The chemical problem at this site on a Nitunavirus tail assembly chaperone is its mixed character. The surface is mostly helical, with hydrophobic side chains set among acidic, basic and amide groups. A binder has to cover the nonpolar parts while making up for the water it strips from their polar neighbours. Here the binder is a nanobody, and each mutant is compared with the parent sequence, meaning the best design up to that point.

Target sequence: MSEEFIPLEDFEQEKTPEQREVEERQKQKKAIDRIVRGVNDVFEKNYKYEDLGWDFTVKIKMPNAIERGRIHATATRYLGGLFDFSNEYHRIVYTTLATLEVCGIDVPEELKAENLYHLDVAYKIGEDFIEWTQTFRV

Starting nanobody: QLQLVESGGGLVQAGGSMRLSCAASGLKPKLYLGWHRQAPGKQRELVAKILGWLTYYDDSVKGRFTISRDNTKNTVYLQMNSLKVEDTAVYYCAASNFRRRDGPIYWGQGTQVTVSS

Folding the sequences together gives this model.
Amino acid sequence: MSEEFIPLEDFEQEKTPEQREVEERQKQKKAIDRIVRGVNDVFEKNYKYEDLGWDFTVKIKMPNAIERGRIHATATRYLGGLFDFSNEYHRIVYTTLATLEVCGIDVPEELKAENLYHLDVAYKIGEDFIEWTQTFRV
Amino acid sequence: QLQLVESGGGLVQAGGSMRLSCAASGLKPKLYLGWHRQAPGKQRELVAKILGWLTYYDDSVKGRFTISRDNTKNTVYLQMNSLKVEDTAVYYCAASNFRRRDGPIYWGQGTQVTVSS
């Protein structure tokens, strides 16, 4: 499939001027911390799929060593023990679903493994998360 | 401009070990690094690749080769253990996108690995 998924940009929520100013200061501090420390511990991106009626935000904390092991184990369970024999597409899809289970924050119900029918949505999230993990100097 | 420079190849005895390095300058976060090889008279084949913290290995090298990445140096490594004569090939560092079905976009110049019996 060569079709490109284009999630909507970040939604601006209606907030008081004080709340907006606090949010802007927090965004600026987070950006400076990424430059100075090279670390951002939470992935956050909004996705909108008008054809599915979906509009949600995905939040994933950076997995530590133990969580990475649990993610691999979970993805292997989803694939009935066959993770090492799966193609790259399925490895990314099921690792993403496992990542959401182990390290996801306020994960939408439609993204849980038992509820998701549109695997390309999980694939896109997986691509974005992997790209995000490659922006750090650790 | 992305540049890929391999090092570490050479001659090694069967059963021995060797570590290849690929220094990547200009690497963008959406590009993913891997190793391919081409034996004499054969087509170039994927050996291993690393996608963030996920790894993929060809069945012929599973358990013997390990790919890793040092983000502080923008360098990817291929640790090759228990080498066999059939591992003899030119090894290429390569960069690709997720969405490319045609294979890698960028290639290094290659480094020769020769495994003697």

All structures and binding effects are computed, and only experiments could confirm them.

## Mutant 1: W53E and R99N

With the starting sequence as the baseline, W53E and R99N sharply lower predicted affinity. In the parent, W53 of CDR2 lies against target R68, I71 and T95, while R99 of CDR3 pairs with target E127. The mutant cannot be placed reliably. Losing either the aromatic surface or the charge could be responsible.

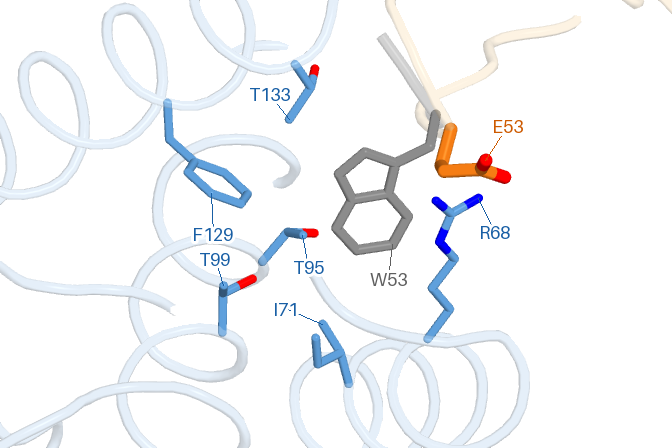
W53E near target R68, I71 and T95, overlaid on the parent pose, with the old side chain gray, the new one orange and target residues blue. These views use one predicted model apiece and draw its polar contacts as dashes; the text follows the consensus of the predictions, so the two can differ.

## Mutant 2: G52N and W53Q

With G52N and W53Q, the modelled complex seems far more loosely bound, and no convincing pose emerges. The backbone of binder G52 hydrogen-bonds to target Q134, a close approach that a side chain might obstruct. The indole at position 53 goes too, so the effects cannot be separated.

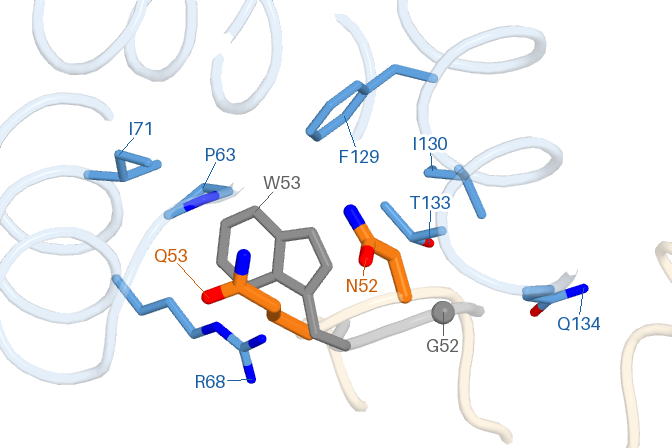
G52N and W53Q on the parent pose, near target R68, I130 and Q134.

## Mutant 3: Y56F

The Y56F mutant is predicted to bind more strongly and becomes the parent sequence. The CDR2 tyrosine rests against target R91; phenylalanine keeps that contact and adds E88. A ring without the hydroxyl may sit better against the aliphatic stems of these charged residues. Meanwhile, binder R99 loses both its salt bridge to target E127 and its proximity to the like-charged K124.

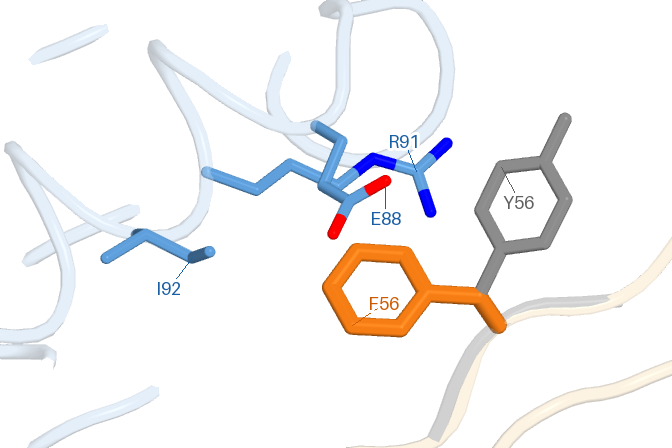
Y56F beside target E88, R91 and I92, with the old binder overlaid on the new pose.

## Mutant 4: G52E and R99G

Owing to G52E and R99G, the predicted complex weakens greatly and has no well-defined arrangement. Glutamate brings bulk and charge to where binder G52 meets target Q134. Glycine removes the R99 side chain, which in this parent touches target Y123, and may loosen CDR3. Either change could be costly.

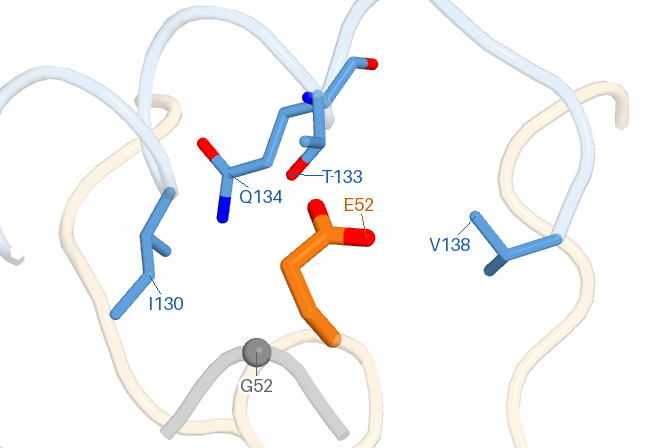
G52E with target I130, T133, Q134 and V138.

## Mutant 5: L51I

For L51I, the model expects binding to rise, and the mutation is carried forward. Both isomers contact target I130 from CDR2, but the pose shifts. Binder P29 now touches target Q134, L54 reaches target I92, and the T55 backbone hydrogen-bonds to target R91. Framework R69 and N71 give up hydrogen bonds around target Q134. The benefit may come from the β-branched side chain reseating the loop.

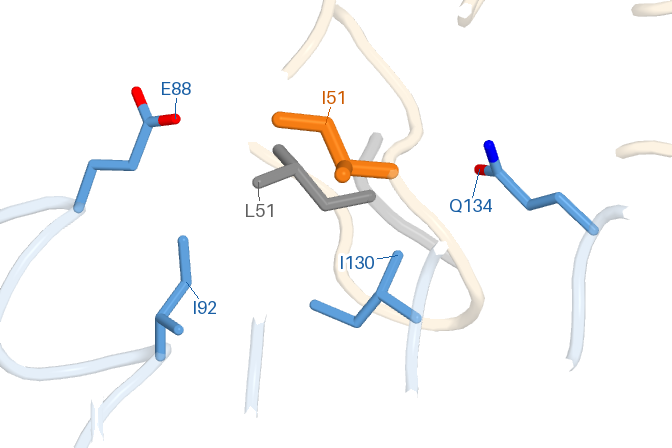
L51I among target E88, I92, I130 and Q134.

## Mutant 6: P29V

Given P29V, the model expects greatly diminished binding and finds no dependable pose. P29 in CDR1 nestles against target E131, Q134, T135 and V138, with its backbone hydrogen-bonded to Q134. Valine is similarly small and nonpolar, which suggests that proline's ring shape or backbone restraint is what matters.

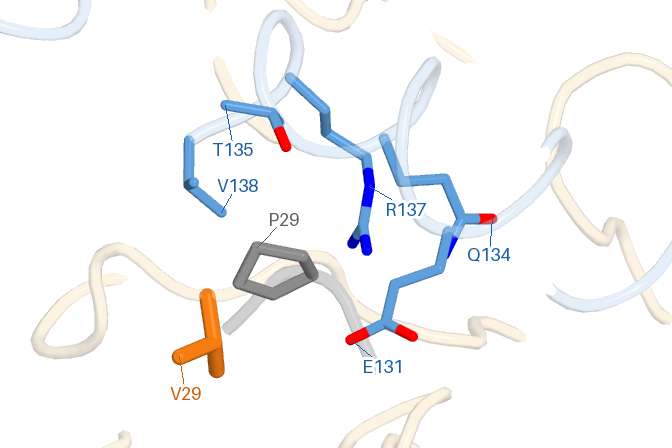
P29V on the parent pose, near target E131, Q134, T135 and V138.

## Mutant 7: P29R and W53F

Relative to the parent sequence, P29R and W53F lower predicted affinity a great deal. Arginine keeps the backbone bond to target Q134 but loses packing against Q134 and V138. Phenylalanine stays in the tryptophan's site, exchanging target F129 for M62. The pose shifts, and binder R99 loses the salt bridges it makes in the current parent to target D128 and E131. Neither mutation can be blamed alone.

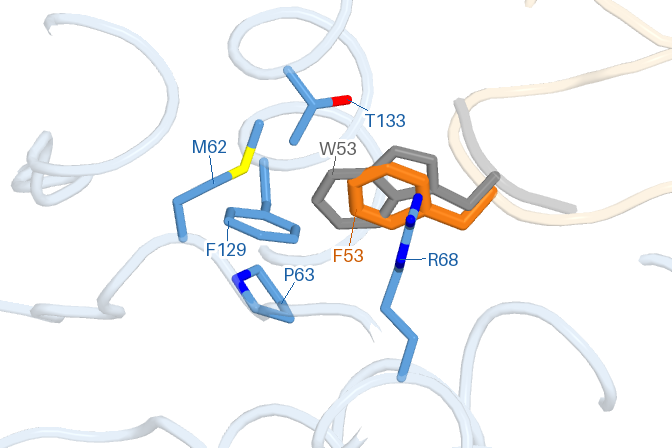
W53F with target M62, P63, R68, F129 and T133.

## Mutant 8: F56H

With F56H, the computed complex seems much more loosely bound. Histidine stays against target R91 and even hydrogen-bonds to it, but no longer touches E88. As the binder moves, L54 leaves target I92 and T55 loses its backbone bond to target R91. The new hydrogen bond apparently cannot make up for the poorer fit of a smaller, more polar ring.

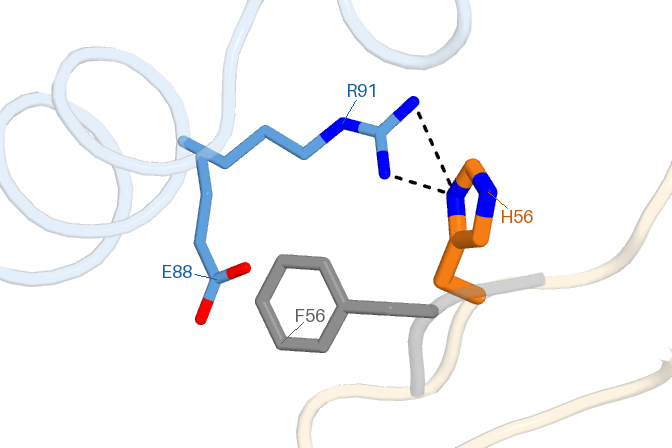
F56H beside target E88 and R91.

## Mutant 9: P29V and F98Y

The mutant carrying P29V and F98Y is predicted to bind far less strongly than the parent, with no trustworthy pose. F98 in CDR3 normally lies on target E127 and I130. Because P29V alone is already very damaging, this says little about whether position 98 tolerates a hydroxyl.

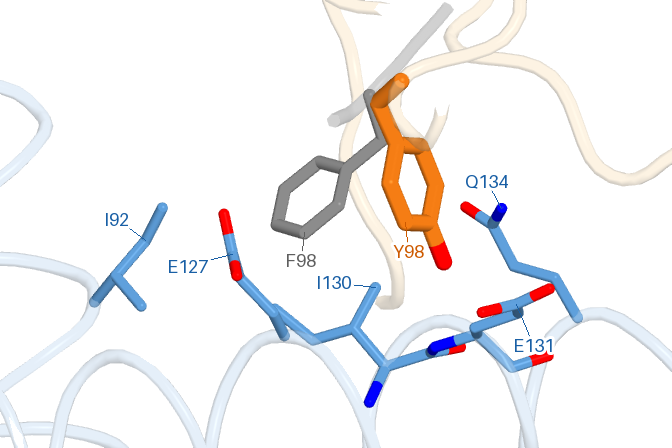
F98Y on the parent pose, near target I92, E127 and I130.

## Mutant 10: F98N

Owing to F98N, the modelled complex weakens severely and loses any clear orientation. A small amide replaces the ring that covers target I130 and E127, so the likely cost is lost nonpolar packing against that helix.

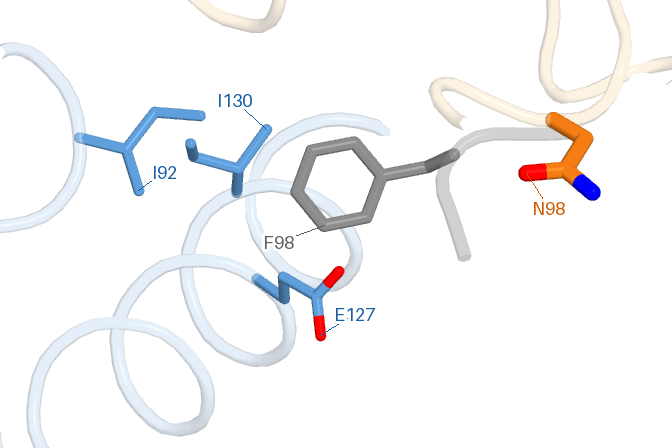
F98N with target I92, E127 and I130.

## Mutant 11: L27Q

For L27Q, the model expects binding to fall steeply and cannot settle on a pose. L27 in CDR1 leans on R137 near the end of the target chain. Glutamine may be a poorer partner for the arginine's hydrocarbon stem, or may support the CDR1 conformation less well.

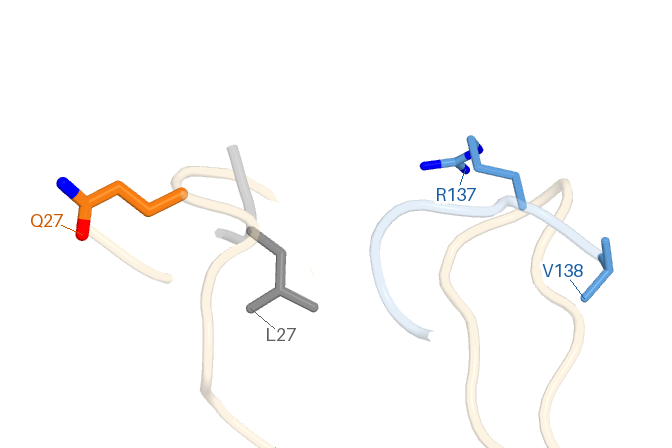
L27Q beside target R137 and V138.

## Mutant 12: W53S

Given W53S, predicted binding is much diminished. In this parent the indole spans target P63, R68, F129 and T133, whereas serine makes no lasting contact. The binder shifts, and its R99 separates from target D128 and E131. This single mutation supports the view that position 53 needs a large packing surface.

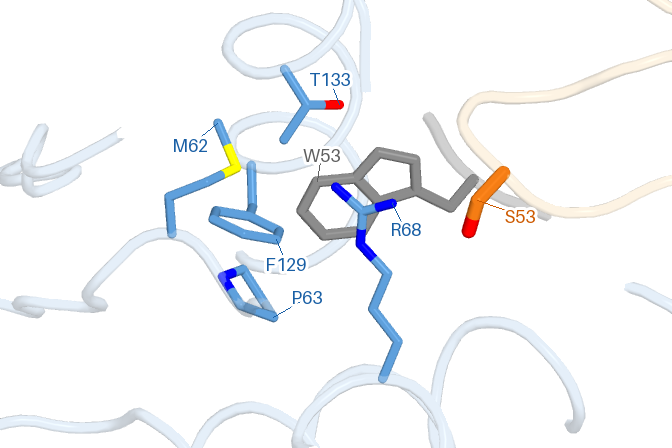
W53S with target M62, P63, R68, F129 and T133.

## Mutant 13: K28Y

Against the parent baseline, K28Y greatly lowers computed affinity. K28 in CDR1 hydrogen-bonds through its backbone to target R137, but tyrosine holds no persistent contact. Binder R69 also leaves target R137, and R99 loses target D128 and E131. Since the original bond uses the main chain, the bulky ring probably acts by displacing the loop.

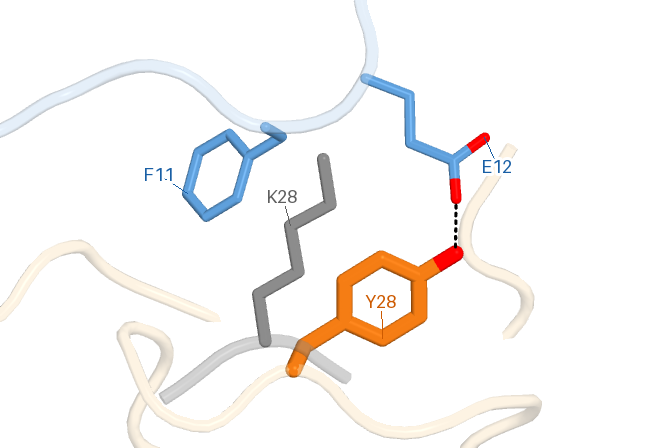
K28Y with target F11 and E12, the old binder overlaid on the new pose.

## Mutant 14: R99K

With R99K, the predicted complex seems more loosely bound. Binder R99 forms salt bridges with target E127, D128 and E131, despite the nearby K124. Lysine keeps the charge but finds no stable partner, and the pose shifts. The broad guanidinium group seems better able to span this acidic cluster.

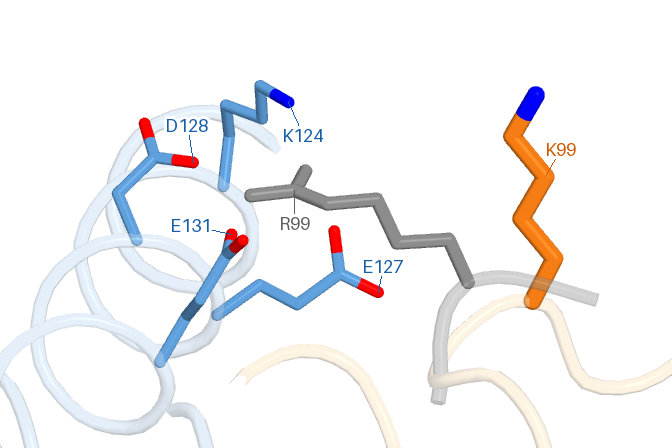
R99K near target K124, E127, D128 and E131.

## Mutant 15: K28N and Y106K

The mutant with K28N and Y106K is expected to bind more strongly, and both mutations enter the parent sequence. Asparagine preserves the backbone bond to target R137, and nearby binder K30 gains a salt bridge to target E131. Position 106 in CDR3 has no regular target contact before or after. The new ion pair may explain the gain, but neither mutation is tested alone.

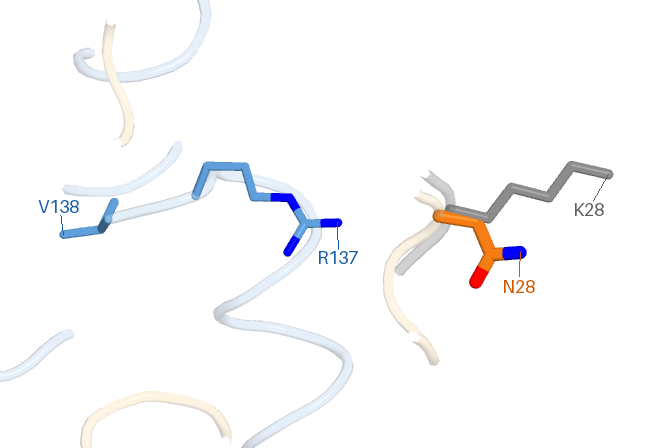
K28N beside target R137 and V138.

## Mutant 16: L31Q and L54W

Owing to L31Q and L54W, the computed complex weakens drastically, leaving no reliable pose. Binder L31 offers a backbone hydrogen bond to target Q134, and L54 fits against target I92 and T95. Glutamine might unsettle CDR1, tryptophan might overfill the leucine's space, or both.

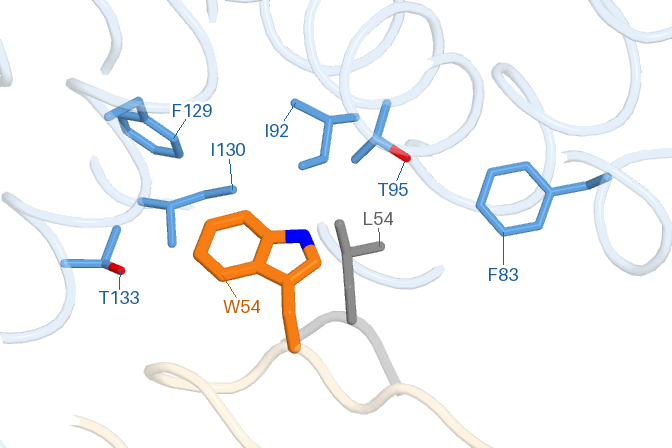
L54W among target F83, I92, T95 and F129.

## Mutant 17: R99M

For R99M, the model expects binding to fall sharply. Methionine lies against target E127 and E131 but cannot reproduce the arginine's salt bridges or its hydrogen bond to the E127 backbone. Taken with the milder loss for lysine, this suggests that both charge and guanidinium geometry count.

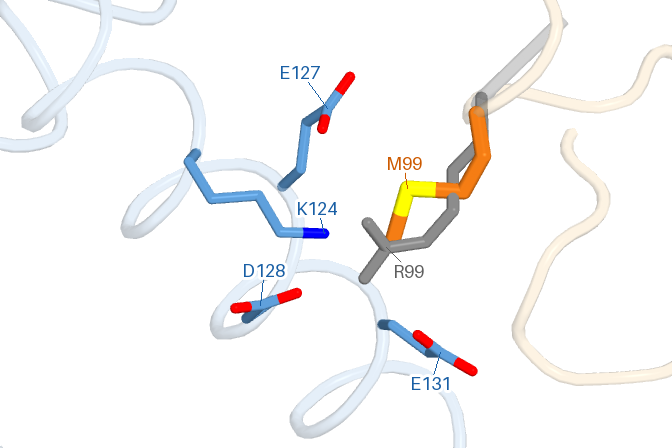
R99M near target K124, E127, D128 and E131.

## The resulting design

The best design in the series is mutant 15, which carries K28N, L51I, Y56F and Y106K. It is predicted to bind far better than the starting nanobody, through a confidently modelled interface.

Final sequence: QLQLVESGGGLVQAGGSMRLSCAASGLNPKLYLGWHRQAPGKQRELVAKIIGWLTFYDDSVKGRFTISRDNTKNTVYLQMNSLKVEDTAVYYCAASNFRRRDGPIKWGQGTQVTVSS

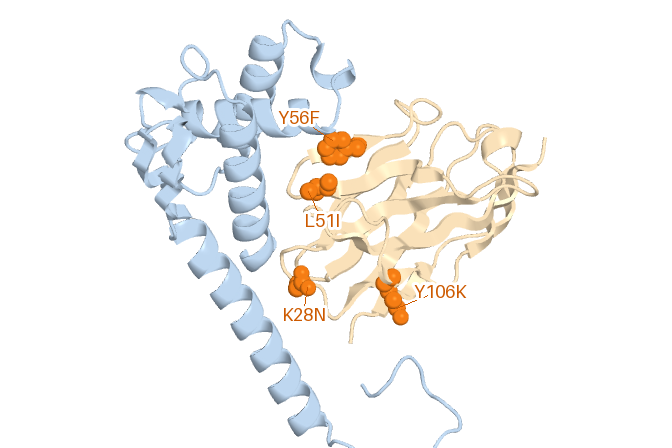
The whole final complex, with the target pale blue, the binder pale orange and side chains that differ from the start as orange spheres.

The predictions favor a binder that surrounds target Q134 with backbone hydrogen bonds, here from P29, G52 and L31, and builds nonpolar packing around them. That means proline at 29, leucine at 27 against target R137, and tryptophan at 53 over target M62, P63, R68 and T133. Isoleucine at 51 and phenylalanine at 98 cover target I130, while phenylalanine at 56 suits target E88 and R91 better than tyrosine or histidine does. Keeping binder G52, L31 and L54 looks prudent, though they change only in double mutants.

The target's acidic groups are best met by positive charge, with arginine at 99 facing target E127, D128 and E131. Binder K30 and K49 also pair with target E131 and E88, respectively. The predictions disfavor polar replacements at the packing positions, a bulky ring at 28 and a neutral residue at 99.